# A Nanobody Against a DUF2147 Domain-Containing Protein

The target is a DUF2147 domain-containing protein from Paraburkholderia.

Target sequence: MRRFALPFIATLYCATFSISSFAATSPEAIAGVWSCSGVDEHAGKFTEREVIRLVPGYHDAHSASFNATGTIAGDATYSGEGMVTDGIVVANFISTSDQTDHGILMGKIDPGTPIKMKGRYFETQQSKPNRGTETCTRTGD

Starting nanobody, numbered sequentially along the chain, as is the target: QVQLQESGGGLVQAGGSLRLSCAASGSLTDASARGWYRQAPGKQREFVAISRWKKTDYAGSVKGRFTISRDNAKNTVYLQMNSLEPEDTAVYYCNVKEFDDEYWGQGTQVTVSA

The predicted pose of the binder on its target:
Amino acid sequence: MRRFALPFIATLYCATFSISSFAATSPEAIAGVWSCSGVDEHAGKFTEREVIRLVPGYHDAHSASFNATGTIAGDATYSGEGMVTDGIVVANFISTSDQTDHGILMGKIDPGTPIKMKGRYFETQQSKPNRGTETCTRTGD
Amino acid sequence: QVQLQESGGGLVQAGGSLRLSCAASGSLTDASARGWYRQAPGKQREFVAISRWKKTDYAGSVKGRFTISRDNAKNTVYLQMNSLEPEDTAVYYCNVKEFDDEYWGQGTQVTVSA
């Protein structure tokens, strides 16, 4: 009858699964090197390499602030700043060679190994609206 | 592997026009930088025009006369050459760059007679 109390085994089993199922990505994990691909409404398909660096001291359990540099096809460079809060990324960006090419991005972190992000952006390029999508994978520190 | 094929060269009188084409075979994104260089006899190869991600640039000597464009669906870059001068006589080469990869065409001859 006391061996009937195997509920403690089930309790341990449930607690283990519950904890694992709700694990979230730390906001500081956004820092590092990212490989991205996407589609720009007007310019077409692209690949991008991004380096994201934390702003020192501007992070907590829920959020992190960052600066980013992106290079499209090894040529065109963009810089930006943003934050991630509870897995939601928002950032601005501007072309380093053409300040009329700038915009905003919003994305969502997909936790896992490797960490991924799916995002959408809206931009003004030469006073015309433009938009696109990108999907990124964190590839290094 | 990417291969480039130029076409559209030929003989034209000064003041005339030509349109060069460069078709790429193989896998490239639309963000690849695609451009034109030229080499006249006895001279070094020189930059003519480039279509980058959302930006174009021209050599000063061709600005206003030449226009670079592309058709991403055909994987092709074009050079429209107007108001041609005898000094534009050269072999014109297509060039494509994407990160660490760089590709060159075999060239097409442009000859501008007085």

Every structure and every binding outcome described here is computed; none has been measured at the bench.

## K54R with F99W

Problem: The starting design is the first baseline. In CDR2, its Lys54 forms salt bridges with the target's Asp40 and Glu123 and packs against Ala43 and Gln125. In CDR3, Phe99 packs against the target's Thr47, Glu48, Arg49, Ala73 and Gly74, while its backbone hydrogen-bonds with that of Ala73. What happens when Arg replaces Lys54 and Trp replaces Phe99?

Solution: The variant is more likely to bind, by the model, and becomes the baseline. Arg54 keeps both salt bridges, adds one to the target's Asp101 and hydrogen-bonds to Gln125. Trp99 keeps the backbone pairing, gains a hydrogen bond to Thr47 and reaches Thr71. Trp's larger aromatic surface, with a polar N-H, may help, but this pair cannot show which substitution matters.

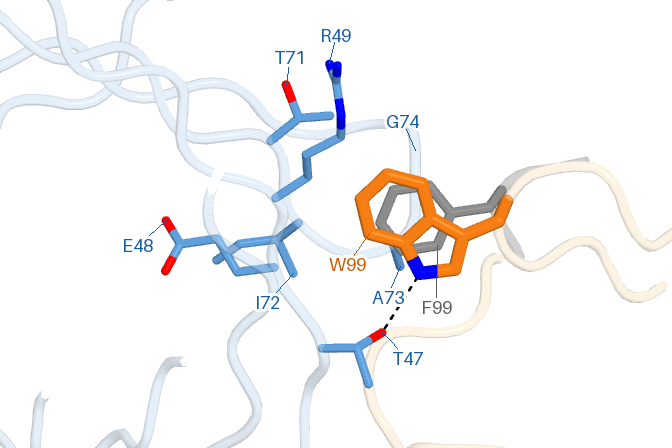
Close-up of F99W, with the old side chain in gray, the new one in orange and the target's Thr47, Glu48, Arg49, Thr71, Ala73 and Gly74 among the residues in blue. Dashes in these pictures mark polar contacts in a single prediction; the description keeps to bonds found in a majority of the models.

## T29I with W53Q

Problem: In CDR1, Thr29 packs against the target's Phe46. In CDR2, Trp53 packs against the target's Asp40, Ala43, Phe46, Ile72, Ala76 and Tyr78, and hydrogen-bonds to Tyr78. How does the design fare with Ile29 and Gln53?

Solution: It ranks far lower, and the baseline stands. The model finds no placement reliable enough to read new contacts from. Gln is polar and lacks an aromatic ring, so it probably cannot replace Trp53 against Phe46 and its neighbors. Any part played by Ile29 stays hidden.

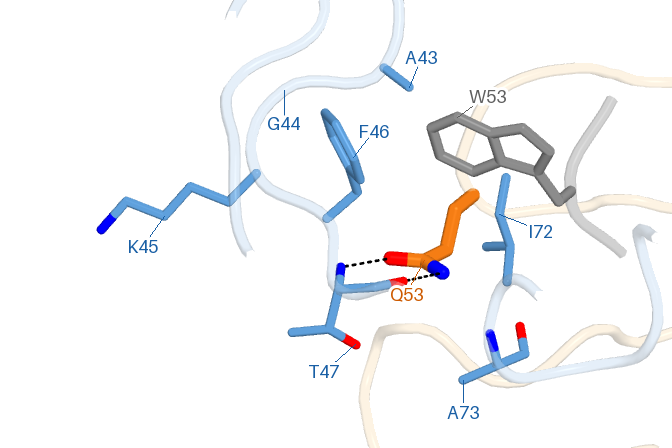
Close-up of W53Q, with the target's Ala43, Phe46, Thr47 and Ile72 among the residues drawn.

## S32Y with R54V

Problem: Ser32, in CDR1, only grazes the target's Ala73. Arg54 makes salt bridges with the target's Asp40, Asp101 and Glu123, plus a hydrogen bond to Gln125. What does the model make of Tyr32 together with Val54?

Solution: Predicted binding weakens greatly, so neither substitution is kept. No dependable interface emerges. Val has no charge to offer the target's acidic residues, a likely handicap, though the effect of Tyr32 cannot be separated from it.

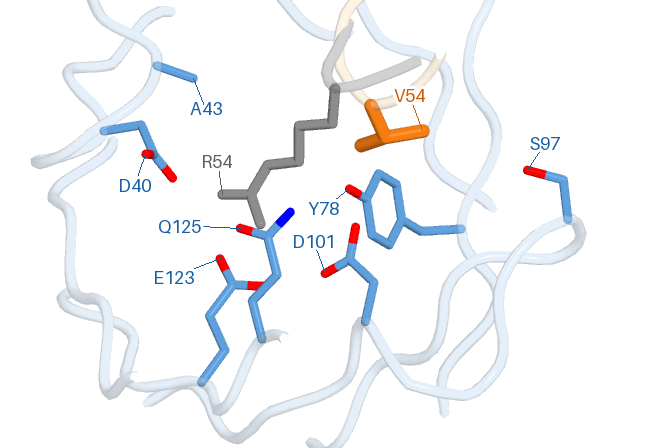
Close-up of R54V, the variant laid onto the earlier design's pose, with the target's Asp40, Asp101, Glu123 and Gln125 among the residues drawn.

## D30W

Problem: Asp30, in CDR1, packs against the target's Gly44 and Lys45. Its side chain hydrogen-bonds to the backbone of Lys45, and its own backbone pairs with that same residue. Can Trp take over here?

Solution: The variant comes out far behind in the prediction, leaving the baseline unchanged. The modelled complex is too uncertain to give contacts for Trp30. Trp is much bulkier than Asp and lacks its acidic group, so it is probably a poor substitute beside Lys45.

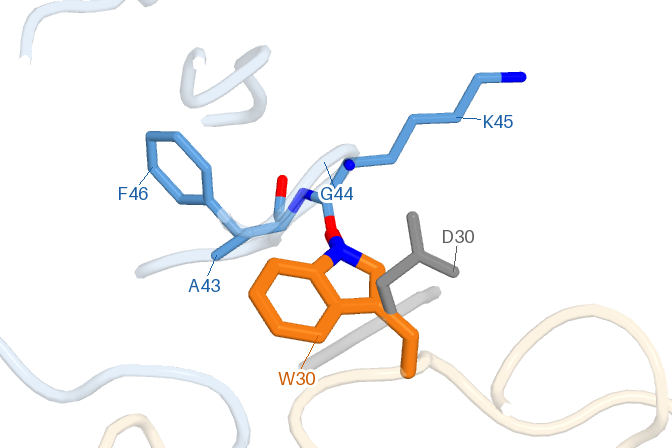
Close-up of D30W, with the target's Ala43, Gly44, Lys45 and Phe46 drawn.

## D30E

Problem: Glu carries the same negative charge as Asp on a side chain one carbon longer. With Asp30 making the Gly44 and Lys45 contacts just described, does the longer acid serve as well?

Solution: By the model it is much less likely to bind, and Asp30 stays in the baseline. Glu30 keeps both kinds of hydrogen bond to the target's Lys45 and still packs against Gly44, but no longer packs against Lys45. Elsewhere, the binder's framework residue Asn72 loses its hydrogen bond to the backbone of the target's Ala43. The extra length may disturb a close fit, yet these changes look small beside so large a drop.

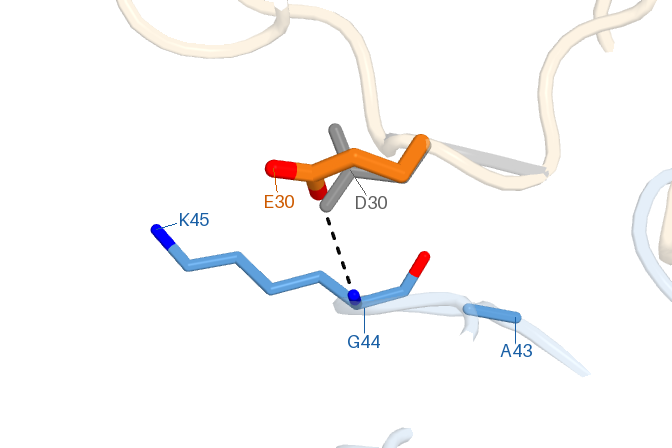
Close-up of D30E, with the target's Ala43, Gly44 and Lys45 drawn.

## A33P

Problem: Ala33, in CDR1, makes only slight contact with the target's Asp75. What does Pro do in its place?

Solution: The variant ranks about level with the baseline, which is retained. Pro33 packs more fully against Asp75, but the added contact brings no clear predicted gain. Both residues are small and nonpolar, which may be why so little changes.

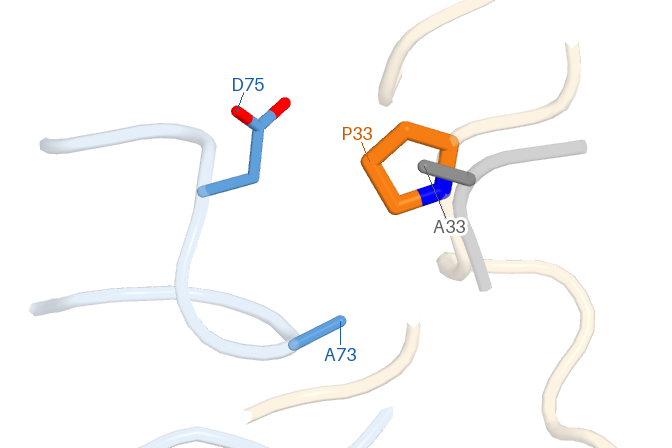
Close-up of A33P, with the target's Ala73 and Asp75 drawn.

## R54K

Problem: The baseline's Arg54 bridges to the target's Asp40, Asp101 and Glu123 and hydrogen-bonds to Gln125. This substitution restores Lys while Trp99 stays. Does the design gain or lose?

Solution: It ranks better, and Lys54 enters the baseline. Lys54 bridges to the target's Asp40 and Glu123 and packs against Ala43 and Gln125; the bridge to Asp101 and the hydrogen bond to Gln125 are gone. A tally of polar contacts would favor Arg, so the contacts do not explain this result. The positive charge is common to both.

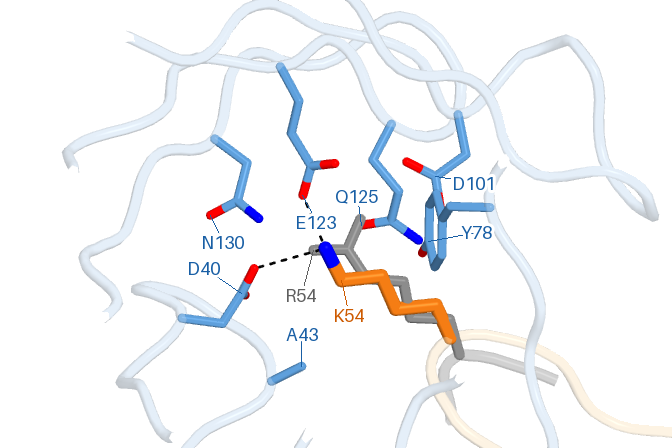
Close-up of R54K, with the target's Asp40, Ala43, Asp101, Glu123 and Gln125 among the residues drawn.

## A33D with K55P

Problem: Ala33 lies lightly against the target's Asp75, and Lys55, in CDR2, lightly touches Ser97. What follows when Asp33 and Pro55 come in together?

Solution: The prediction puts this variant far behind, and the baseline holds. It yields no interface that can be trusted. Asp33 would bring a negative charge near the target's Asp75, a plausible source of repulsion, but Pro55 could equally be at fault.

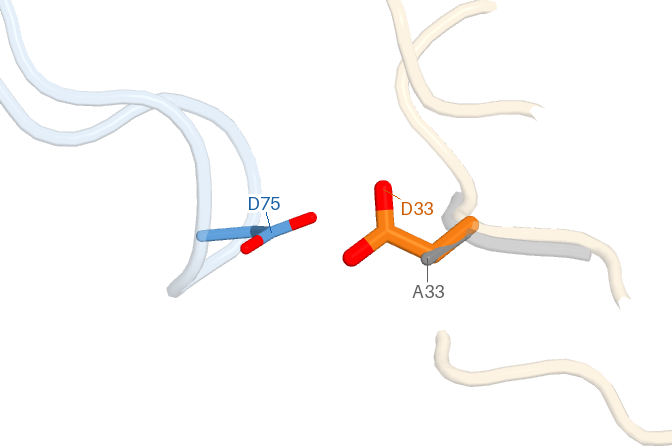
Close-up of A33D, the variant laid onto the earlier design's pose, with the target's Asp75 drawn.

## A31F

Problem: Ala31, in CDR1, pairs backbone to backbone with the target's Lys45 while its small side chain packs against Phe46. Would a large aromatic side chain do better beside Phe46?

Solution: No: predicted binding is much weaker, and Ala31 remains. The model gives no confident arrangement for Phe31. Aromatic side chains often pack well together, but this one is probably too large for the space Ala fills.

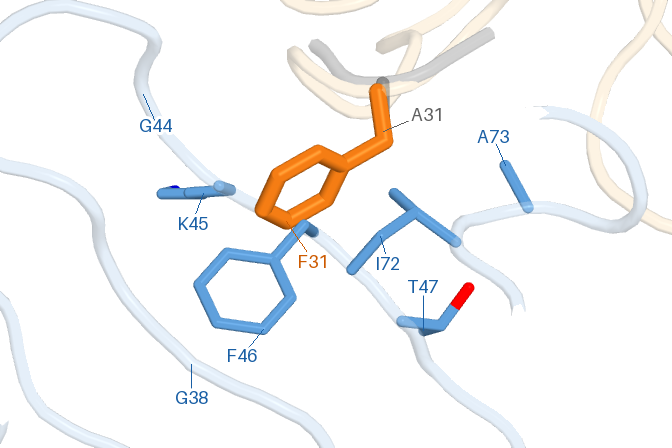
Close-up of A31F, the variant laid onto the earlier design's pose, with the target's Lys45, Phe46, Thr47 and Ile72 among the residues drawn.

## K54L with W99R

Problem: Lys54 bridges to the target's Asp40 and Glu123. Trp99 hydrogen-bonds to Thr47, packs against Thr47, Glu48, Arg49, Thr71, Ala73 and Gly74, and pairs with Ala73 through its backbone. How does the design rank with Leu54 and Arg99?

Solution: Far lower, so both residues stay as they were. No reliable set of contacts results. Position 54 loses its charge and position 99 its aromatic ring, and either loss could contribute.

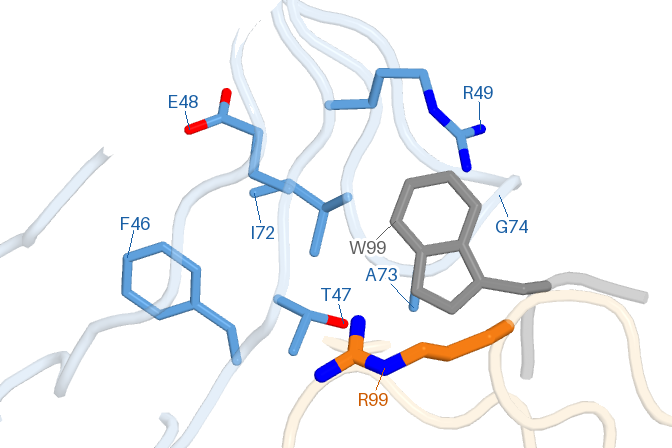
Close-up of W99R, the variant laid onto the earlier design's pose, with the target's Thr47, Glu48, Arg49, Ala73 and Gly74 among the residues drawn.

## W99R

Problem: Now Arg99 appears alone, with Lys54 in place. Is the loss of Trp99's contacts tolerable by itself?

Solution: It is not, in the model's view: the variant is again much less likely to bind, and Trp99 is kept. Arg99 retains the backbone pairing with the target's Ala73 and packs against Thr47, but the hydrogen bond to Thr47 and the rest of the packing disappear. Asn72 also loses its bond to the backbone of Ala43. Arg probably cannot replace Trp's broad aromatic surface.

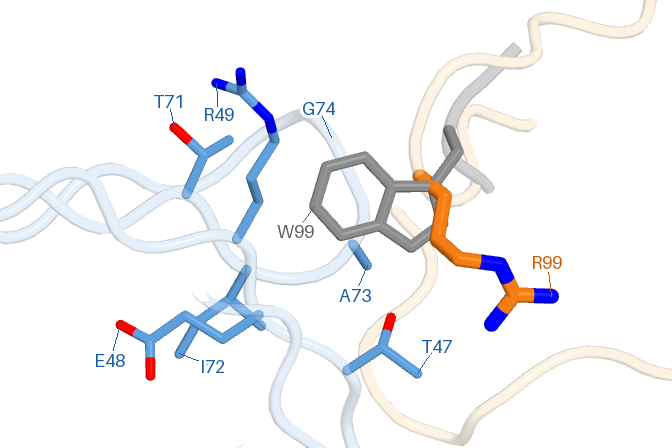
Close-up of W99R, with the target's Thr47, Glu48, Arg49, Thr71, Ala73 and Gly74 among the residues drawn.

## K54N with W99I

Problem: Asn54 is polar but uncharged, and Ile99 is greasy but not aromatic. Can they stand in for Lys54, with its salt bridges, and Trp99, with its wide packing?

Solution: The pair is predicted to weaken binding severely, and the baseline carries on. Its contacts cannot be read with confidence. Ile is smaller than Trp and cannot form a side-chain hydrogen bond, while Asn cannot form a salt bridge; the two effects remain entangled.

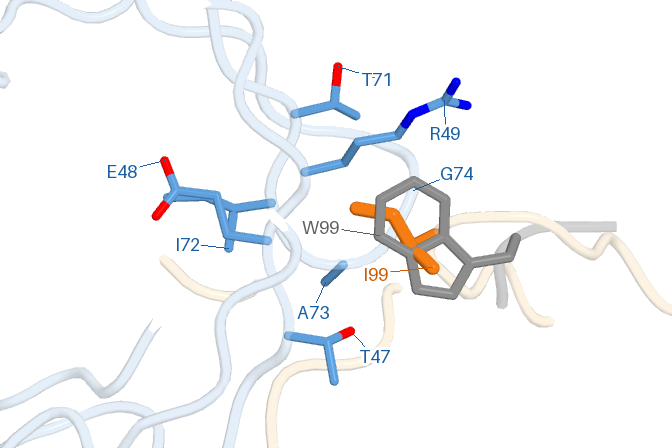
Close-up of W99I, with the target's Thr47, Glu48, Arg49, Thr71 and Ala73 among the residues drawn.

## A31G

Problem: Gly removes the side chain of Ala31, the one resting on the target's Phe46, but leaves the backbone available to Lys45. Does that small loss matter?

Solution: The variant ranks worse, though the fall is less severe than with Phe31, and Ala31 stays. Gly31 keeps its backbone pairing with the target's Lys45 but no longer packs against Phe46. Losing that small nonpolar contact is a likely reason.

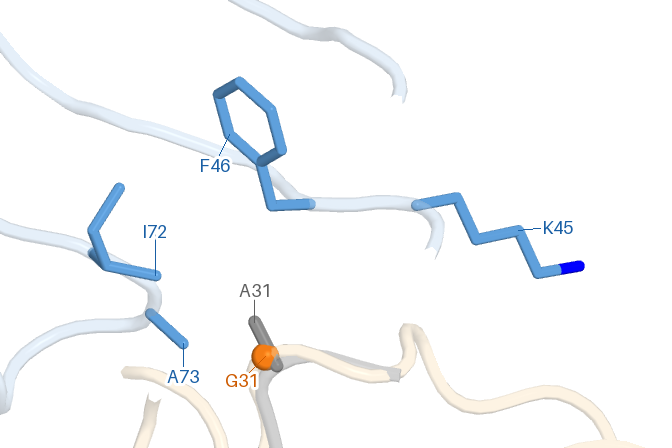
Close-up of A31G, with the target's Lys45, Phe46, Ile72 and Ala73 drawn.

## T29G with K54S

Problem: Thr29 packs against the target's Phe46, and Lys54 bridges to Asp40 and Glu123. What becomes of the design with Gly29 and Ser54?

Solution: It drops far behind in the prediction, and neither substitution is adopted. The modelled interface is not dependable. Ser is short and uncharged, so it cannot supply Lys54's salt bridges, but the share due to Gly29 is unknown.

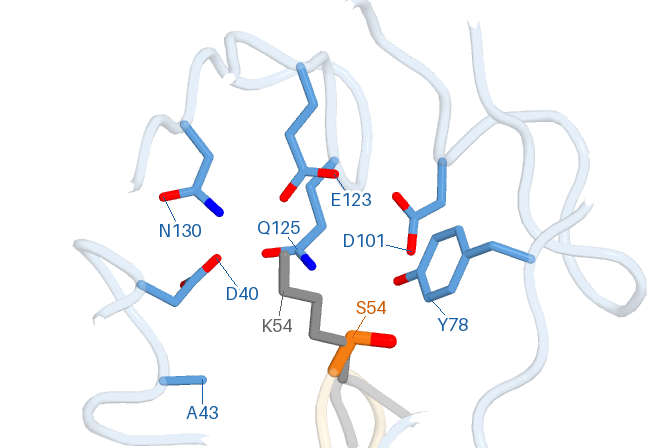
Close-up of K54S, with the target's Asp40, Ala43, Glu123 and Gln125 among the residues drawn.

## W53R

Problem: Trp53 packs across the target's Asp40, Ala43, Phe46, Ile72, Ala76 and Tyr78, and hydrogen-bonds to Tyr78. Arg is also long, and its charge might suit Asp40. Is that enough?

Solution: Apparently not: the variant ranks far worse, and Trp53 is retained. No trustworthy contacts can be assigned to Arg53. A charged side chain is probably a poor match for the nonpolar and aromatic residues that Trp53 covers.

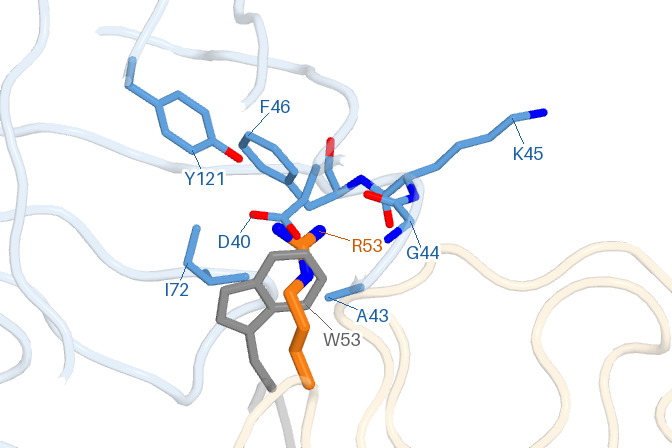
Close-up of W53R, the variant laid onto the earlier design's pose, with the target's Asp40, Ala43, Phe46 and Ile72 among the residues drawn.

## A31L with A33R

Problem: Ala31 packs against the target's Phe46 and pairs with Lys45; Ala33 scarcely meets Asp75. What do the larger Leu31 and Arg33 bring?

Solution: The variant is much less likely to bind, by the model, and the baseline is unchanged. Leu31 keeps the backbone pairing but packs against the target's Lys45 instead of Phe46. Arg33 packs against Asp75 and hydrogen-bonds to the backbone of Ala73. Meanwhile Asp30 gives up Gly44 and its hydrogen bonds with Lys45 for contacts with Phe46 and Thr47. The added bulk may force this shift, and the new contacts do not make up for it in the prediction.

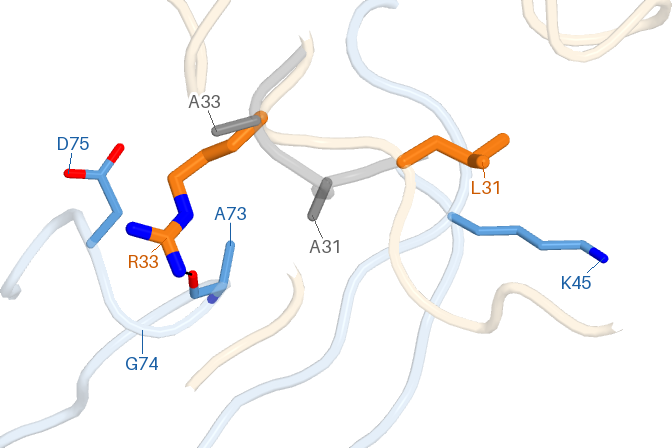
Close-up of A31L with A33R, the old binder laid onto the new pose, with the target's Lys45, Ala73, Gly74 and Asp75 drawn.

## The best design

The overall best is the baseline with Lys54 and Trp99. Since Lys54 is also the starting residue, F99W is its only difference from the start, and that one substitution accounts for a large predicted improvement. The modelled interface is held with moderate confidence.

Best design: QVQLQESGGGLVQAGGSLRLSCAASGSLTDASARGWYRQAPGKQREFVAISRWKKTDYAGSVKGRFTISRDNAKNTVYLQMNSLEPEDTAVYYCNVKEWDDEYWGQGTQVTVSA

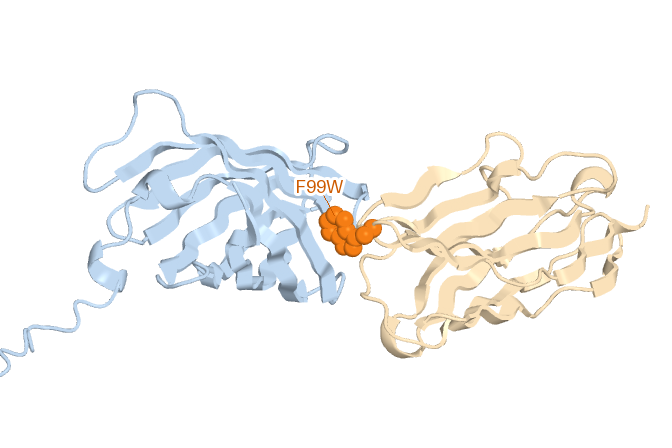
The whole final complex, with the target in pale blue, the binder in pale orange and the side chain that differs from the start as orange spheres.

## What this target wants from a binder

The predictions favor large aromatic side chains at two positions. Trp99 lies along the target's Thr47 to Arg49 and Thr71 to Gly74; Phe works there, Trp ranks far higher, and Arg alone fails badly. Trp53 covers the patch around the target's Phe46, Ile72 and Tyr78, where Arg alone also fails.

Position 54 appears to need a positive charge facing the target's Asp40 and Glu123. With Trp99 present, Lys ranks above Arg. Every uncharged replacement does far worse, but each arrives with a second substitution, so that lesson is probable rather than proven.

Next to the target's Lys45, Asp30 is favored over both Glu and Trp, so negative charge alone is not enough. Position 31 favors Ala: Gly gives up a contact, Phe fares far worse, and Leu does too, though only alongside Arg33. Position 33 accepts Pro without clear gain; its charged replacements fail only in company, so their own effects are unsettled. The same doubt covers positions 29, 32 and 55.

What to avoid, then, is losing the aromatic surface at 53 or 99, adding bulk at 30 or 31, and, more tentatively, removing the positive charge at 54.